Client: My target is a DUF2187 domain-containing protein from Lactobacillaceae, possibly just one domain of it: MAQISVGDRVKCQKNGNTDYDFYAKVEKIYENSAFVTITHYDLRDDINVAELQYRAVIALKKMKPAKPTAGEAKQLQAVSAAMLAE

My starting nanobody, numbered sequentially along the chain, is: QVQLVESGGGSVQAGGSLRLSCAASGSSISNYLMAWFRQAPGKGREGVAVIKDVAMYSDAVKGRFTISQDNAKNTLYLQMNSLKPEDTAMYYCAAIHLVYILTLGRLIPPLAYWGQGTQVTVSS

Computed backbone of the complex, before any changes:
Amino acid sequence: MAQISVGDRVKCQKNGNTDYDFYAKVEKIYENSAFVTITHYDLRDDINVAELQYRAVIALKKMKPAKPTAGEAKQLQAVSAAMLAE
Amino acid sequence: QVQLVESGGGSVQAGGSLRLSCAASGSSISNYLMAWFRQAPGKGREGVAVIKDVAMYSDAVKGRFTISQDNAKNTLYLQMNSLKPEDTAMYYCAAIHLVYILTLGRLIPPLAYWGQGTQVTVSS
């Protein structure tokens, strides 16, 4: 069983809080679960994820180490530029 | 959830320097797009500088201000050199949570945490 640590990027299985799997970053580890911040999710969960305030507690057995391979570096630059524009 | 507390504001004559600090607690600043914003009296809030991996600056401050972060101290900084009266404003630290919507392929900033602000006043 892969060991999960704080700071790890994980893929989380859906549960009662979301309808689809999502990606997150581990913030804190508990005995059988972890507190995670949601970073990548399906649009169909947009309301569910917003209601969770982009955070969740997920069982360790429902997550595995994974990083999505999204080409988001150019978008980071665009989002950053938008924040600097009046 | 992250809490942000700014410090280092004050009054200074034009041409002077100040260093602003933003102490974070509750989460690591490395998790966020970190930013400084400012708001002058009677004006809207404007972005000053942002950093996640690379720093970017507004045209108004480029070359004079430097944003940096110290992950060990969980603290964001803004070094302000060659200050002008036009830099007079309340300066705010922000931690911006970015999310990626997989089915749209779109990065968005749906949530930000803000400090209380620190006043910078630059006299002629």

How does it sit?

Consultant: Every structure and binding outcome here is a prediction, with no measurement behind it. The binder's CDR3 dominates: Tyr100 and Leu102 pair backbone to backbone with the target's strand at Thr39 and Tyr41, while neighboring side chains cover target Leu43 and Tyr54. Binder Leu33, Val50, Met56 and Leu107 lie along the target helix spanning Glu72 to Leu84. Each variant is compared with the template, the best design so far.

Client: Binder Tyr100 also rests against target His40 and Glu72. Is Tyr100Phe a worse binder?

Consultant: Yes, it is predicted to bind far worse. Phenylalanine keeps the backbone pairing and the His40 contact but loses Glu72. The hydroxyl may help seat the ring between the target's strand and helix.

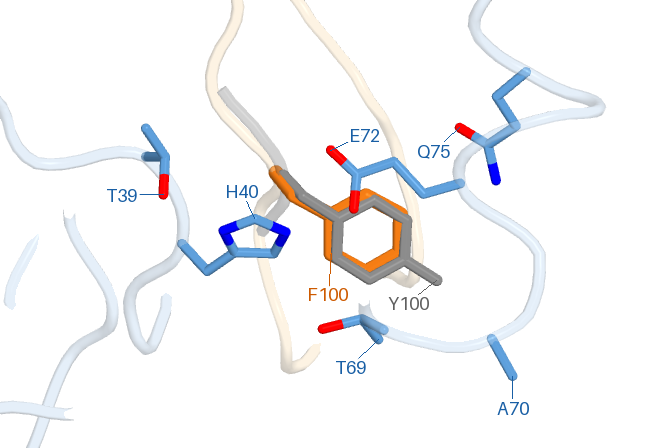
Tyr100Phe near target Thr39, His40 and Glu72, with the old side chain gray, the new one orange and target residues blue. These views use one predicted model apiece and draw its polar contacts as dashes; only those that persist from model to model count as bonds in the text.

Client: Val99, in CDR3, touches target Tyr41 and Tyr54. Does Val99Tyr strengthen or weaken the complex?

Consultant: It weakens the modelled complex greatly, and no reliable pose emerges. The space beside those tyrosines is probably too small for another ring.

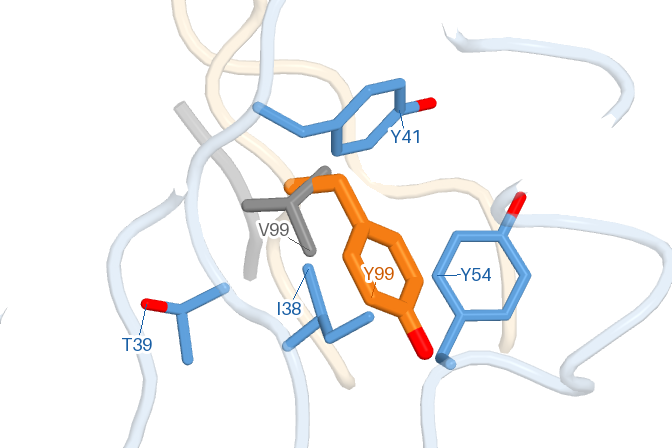
Val99Tyr beside target Tyr41 and Tyr54.

Client: His97, in CDR3, hydrogen-bonds to the target's Ile38 backbone and contacts Tyr54. Does His97Phe bind more tightly or more loosely?

Consultant: More tightly, by prediction, so it becomes the template. Phenylalanine gives up the hydrogen bond but lies against both Thr37 and Tyr54. Nonpolar coverage seems to be worth more here than that bond.

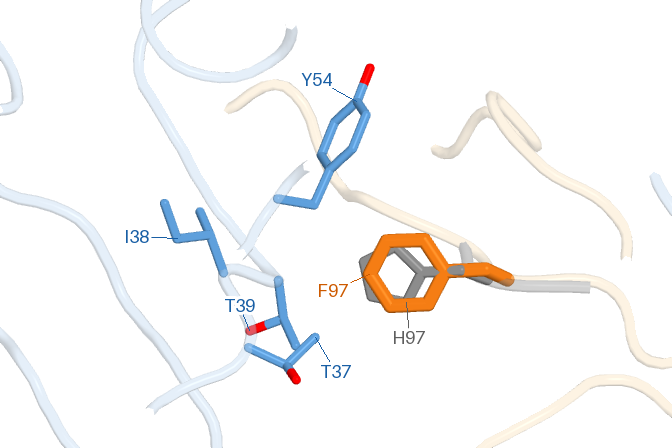
His97Phe among target Thr37, Ile38 and Tyr54.

Client: Can I order Tyr100Arg/Thr103Ala without losing binding? Tyr100 sits at the paired strand, and Thr103 touches target Asp42 and hydrogen-bonds to the Leu43 backbone.

Consultant: No, expect a steep drop, with no dependable pose. Losing either the aromatic ring or the threonine hydroxyl could loosen CDR3, and this variant cannot separate the two.

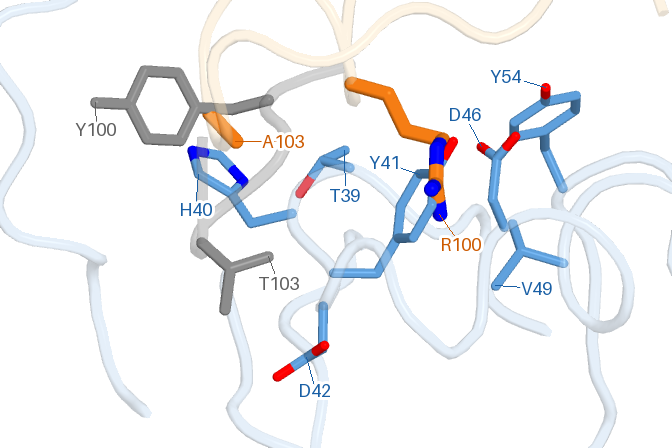
Tyr100Arg/Thr103Ala overlaid on the template's pose, near target Thr39, His40, Tyr41 and Asp42.

Client: What's the binding outcome of Val99Glu, at the valine against target Tyr41 and Tyr54?

Consultant: A large predicted reduction, with the pose left uncertain. Burying a carboxylate there is probably costly. Together with the tyrosine result, this suggests a site for something small and nonpolar.

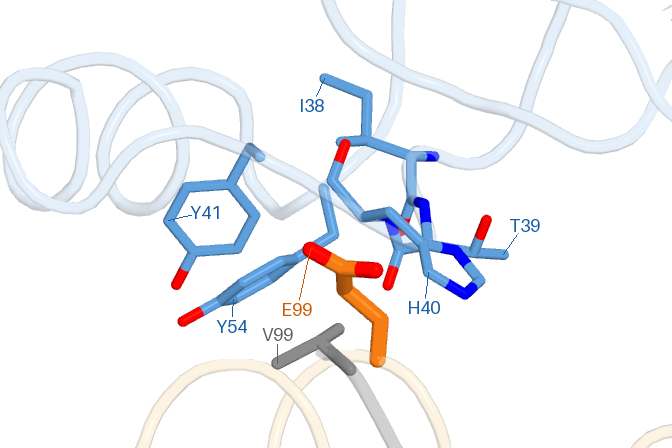
Val99Glu overlaid on the template's pose, beside target Tyr41 and Tyr54.

Client: Tyr57 in CDR2 grazes target Leu84, and Arg106 in CDR3 grazes Gln75. Is Tyr57Ser/Arg106Pro worse than the template?

Consultant: Yes, its computed binding is much worse. Proline settles against Gln75, but binder Leu102 loses target Tyr23, and binder Thr103 loses its hydrogen bond to Leu43. Proline may distort the loop, though Tyr57Ser could also contribute.

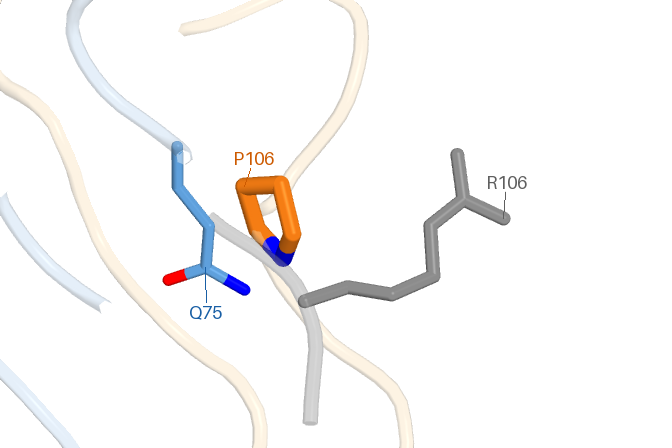
Arg106Pro next to target Gln75.

Client: Leu107, in CDR3, contacts target Gln75 and Leu76, and its backbone hydrogen-bonds to Gln75. Does Leu107Met strengthen or weaken things?

Consultant: It strengthens predicted binding and joins the template. Methionine keeps those contacts and reaches target Val79, although binder Gly105 loses its hydrogen bond to Gln75. A longer, flexible side chain likely follows the helix surface better.

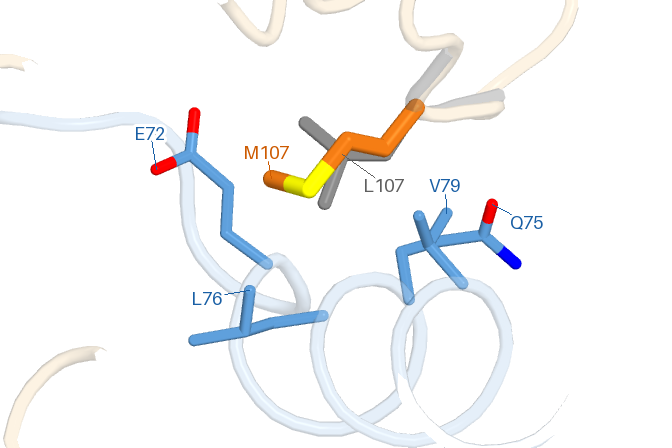
Leu107Met along target Glu72, Gln75, Leu76 and Val79.

Client: Leu33 in CDR1 meets target Met83, and Val50 in CDR2 meets Ser80 and Leu84. Is Leu33Arg/Val50Pro tighter or looser?

Consultant: Far looser in the prediction, with no trustworthy pose. Arginine brings charge to a greasy helix face, and proline may disrupt the binder's own strand. Either could be responsible.

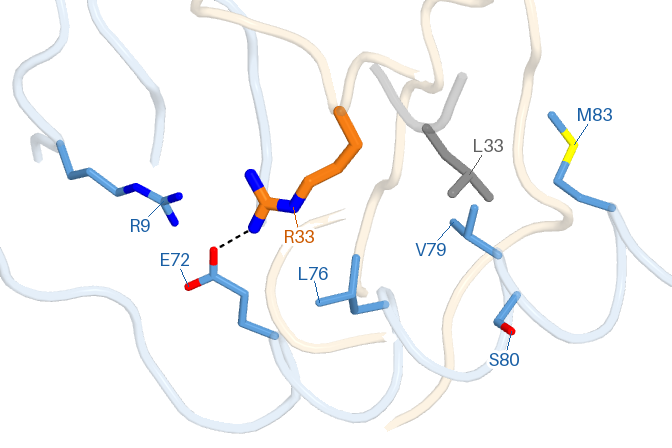
Leu33Arg near target Val79, Ser80 and Met83.

Client: Asn31, in CDR1, hydrogen-bonds to target Lys25. Can I order Asn31Ser without losing binding?

Consultant: Yes, binding is expected to hold steady. Serine makes the same hydrogen bond, so either small polar residue seems adequate. The template stays as it is.

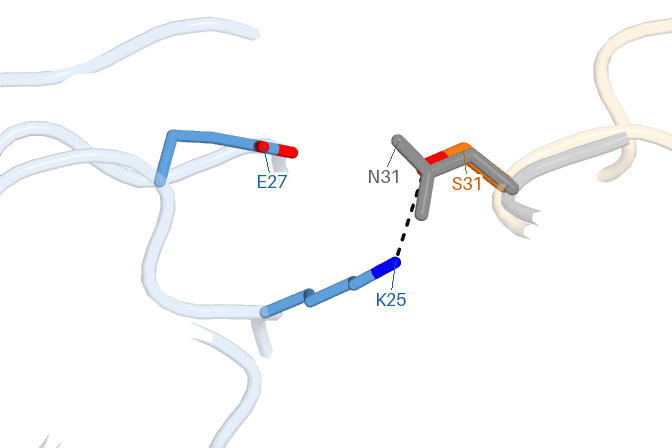
Asn31Ser beside target Lys25 and Glu27.

Client: Ser58 in CDR2 only brushes target Leu84, as Gly105 in CDR3 does Gln75. What's the outcome of Ser58Tyr/Gly105Thr?

Consultant: A large computed reduction, without a convincing pose. Such faint contacts don't explain it. The loop may need glycine's flexibility, or tyrosine may be too bulky.

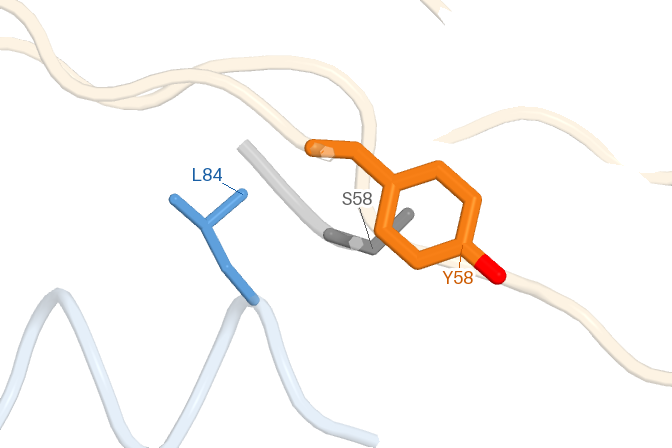
Ser58Tyr near target Leu84.

Client: Binder Tyr100 now touches target Gln75 as well as His40 and Glu72. Is Tyr100Ile a worse binder?

Consultant: Yes, much worse by prediction, and its placement is unreliable. A short, branched side chain probably cannot span strand and helix as tyrosine does.

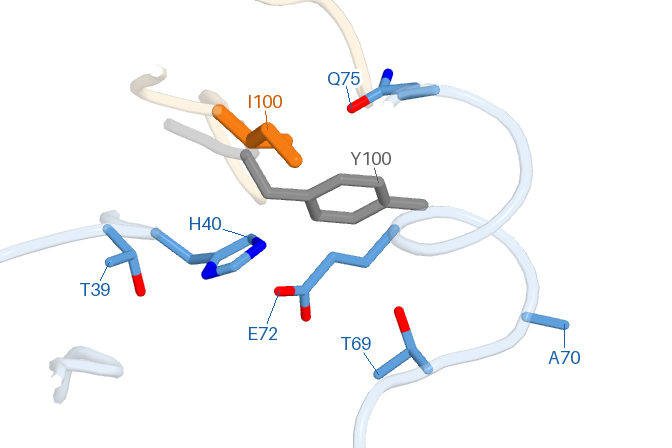
Tyr100Ile among target His40, Glu72 and Gln75.

Client: Lys52, in CDR2, leans on target Leu76. Does Lys52His strengthen or weaken the complex?

Consultant: Neither, as modelled, so lysine stays. Histidine also contacts Leu76, suggesting that the contact matters more than a positive charge.

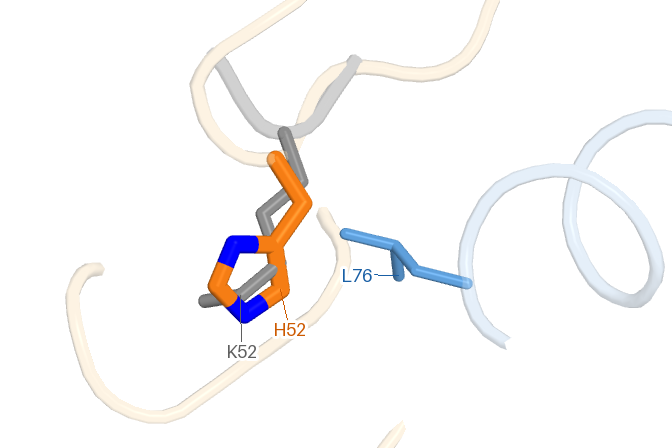
Lys52His against target Leu76.

Client: Leu111, in CDR3, contacts target Tyr54. Is Leu111Tyr tighter or looser?

Consultant: It is predicted to bind about as well, and leucine stays. Tyrosine touches the same residue and gains no new partner, so the extra bulk apparently adds little.

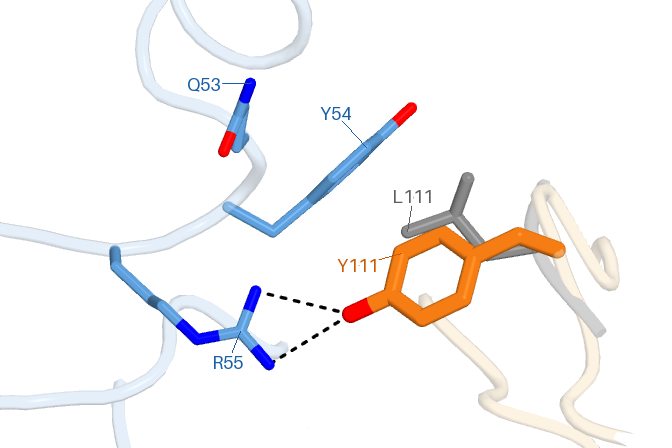
Leu111Tyr near target Gln53, Tyr54 and Arg55.

Client: Can I order Asn31Ser/Pro110Ala without losing binding? Asn31 bonds to target Lys25, and Pro110, in CDR3, rests on Tyr54.

Consultant: Yes, predicted binding improves, and both mutations enter the template. Both contacts persist, while binder Tyr100 gains a hydrogen bond to the target's Ala70 backbone and binder Met107 reaches Glu72. Since Asn31Ser alone is neutral, Pro110Ala probably drives the gain, perhaps by letting CDR3 relax against the helix.

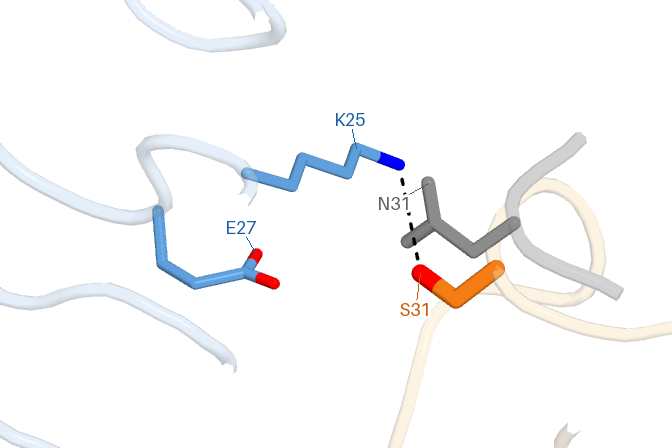
Asn31Ser with target Lys25 and Glu27.

Client: Besides that Ala70 bond, binder Tyr100 now contacts target His40, Thr69, Glu72 and Gln75. What's the outcome of Tyr100Trp?

Consultant: A predicted reduction. Tryptophan keeps the backbone pairing and most contacts and adds Gly71, but loses Thr69 and the Ala70 bond. Tyrosine's combination of ring size and hydroxyl seems to fit best.

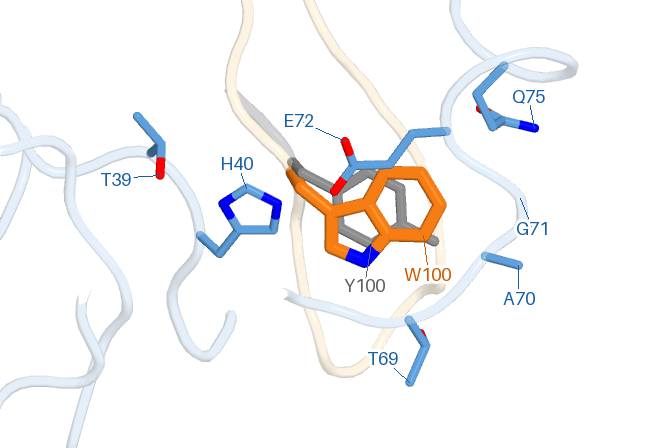
Tyr100Trp among target His40, Thr69, Ala70, Gly71 and Glu72.

Client: Ser58 skims target Leu84, while Leu102 lies against Tyr23, His40 and Tyr41. Is Ser58Asn/Leu102Phe a worse binder?

Consultant: Yes, it is expected to bind far worse. Asparagine hydrogen-bonds to the Leu84 backbone and phenylalanine adds target Asp42, while binder Met56 loses Leu84. The contacts don't clearly explain so large a loss, and neither mutation can be singled out.

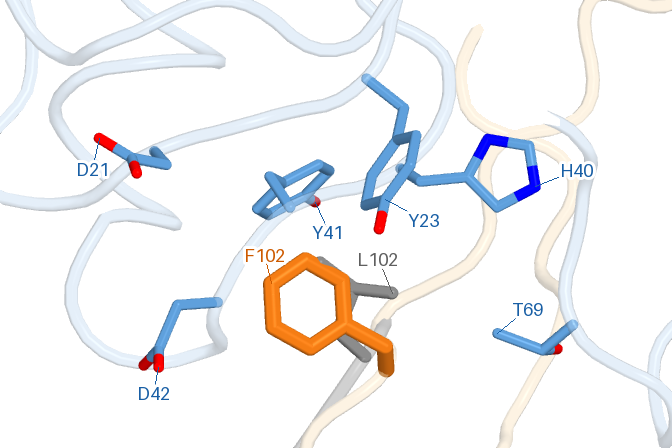
Leu102Phe near target Tyr23, His40, Tyr41 and Asp42.

Client: Tyr57 lightly touches target Leu84, and Phe97 covers Thr37 and Tyr54. Does Tyr57Ile/Phe97Pro strengthen or weaken the complex?

Consultant: It sharply weakens predicted binding, leaving no credible pose. Proline removes a useful ring and may bend CDR3, but the loss of Tyr57 could matter too.

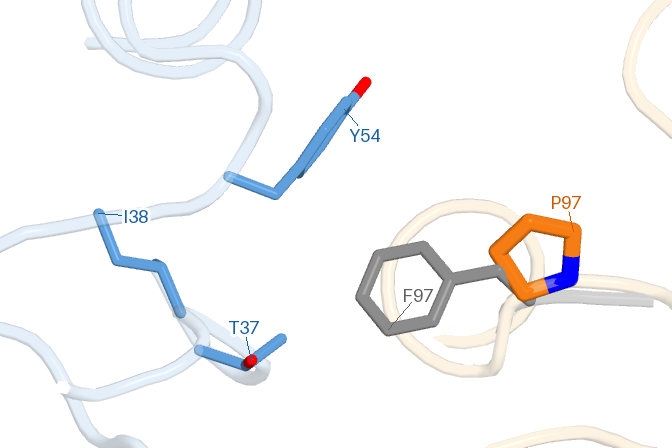
Phe97Pro overlaid on the template's pose, near target Thr37, Ile38 and Tyr54.

Client: Ser27, in CDR1, has no consistent target contact. Is Ser27Glu tighter or looser?

Consultant: About the same by prediction, so serine stays. Glutamate forms a salt bridge with target Arg55, while binder Tyr100 loses its Ala70 bond. The two may cancel, or a salt bridge at the rim may simply be worth little.

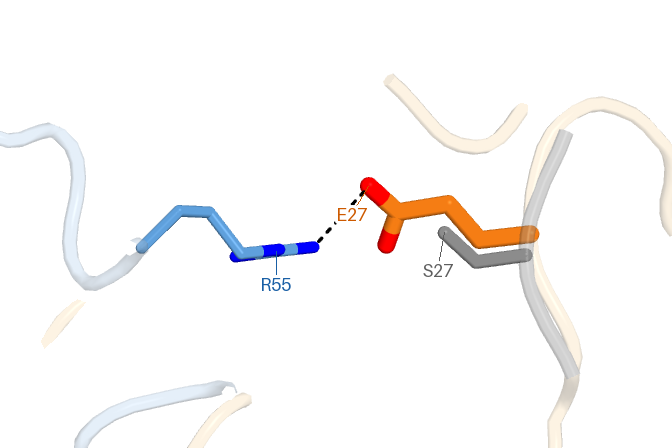
Ser27Glu beside target Arg55.

Client: Val50 contacts target Ser80 and Leu84, and Ile101, in CDR3, contacts Tyr41 and Leu43. Can I order Val50Ile/Ile101Pro without losing binding?

Consultant: No, computed binding drops steeply. Both positions keep their partners, and Ile50 adds target Met83. However, binder Leu33 loses Met83, and binder Tyr100 loses Thr69 and Ala70. Isoleucine may crowd its neighbor, or proline may strain the paired stretch of CDR3.

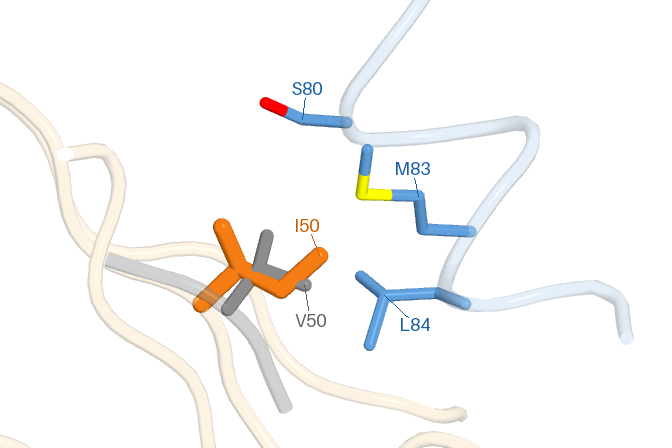
Val50Ile against target Ser80, Met83 and Leu84.

Client: Which design comes out best overall?

Consultant: The one carrying Asn31Ser/His97Phe/Leu107Met/Pro110Ala, which has a confidently modelled interface and is predicted to bind far better than the start: QVQLVESGGGSVQAGGSLRLSCAASGSSISSYLMAWFRQAPGKGREGVAVIKDVAMYSDAVKGRFTISQDNAKNTLYLQMNSLKPEDTAMYYCAAIFLVYILTLGRMIPALAYWGQGTQVTVSS

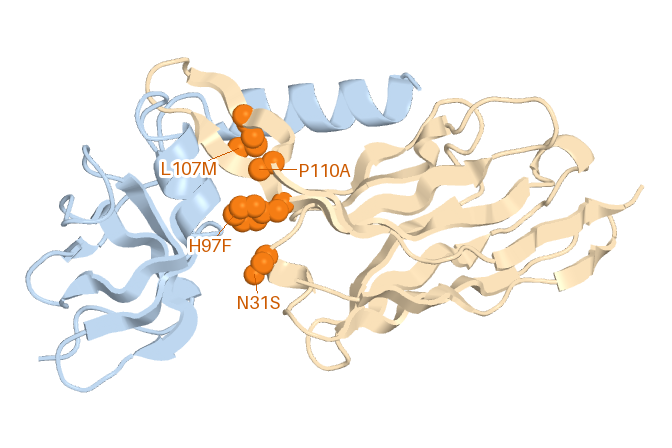
The final complex, with the target pale blue, the binder pale orange and side chains that differ from the start as orange spheres.

Client: So what does this target want from a binder?

Consultant: The predictions favor a CDR3 that pairs its backbone with target Thr39 and Tyr41 through binder positions 100 and 102, with tyrosine at 100 reaching across to the helix. They favor a compact nonpolar residue at 99, phenylalanine at 97 over target Thr37 and Tyr54, flexible methionine at 107 along the helix, and probably alanine at 110.

The best design also keeps aliphatic residues at 101, 102 and 104 over the target's Tyr41 and Leu43 region, and Leu33, Val50 and Met56 against the helix at Ser80, Met83 and Leu84. Binder positions 27, 31, 52 and 111 tolerate the mutations tried.

The predictions argue against replacing Tyr100 or putting bulk or negative charge at 99. Every variant introducing a proline also fares badly, though always alongside another mutation. An extra hydrogen bond or salt bridge at the rim is no guarantee of better predicted binding.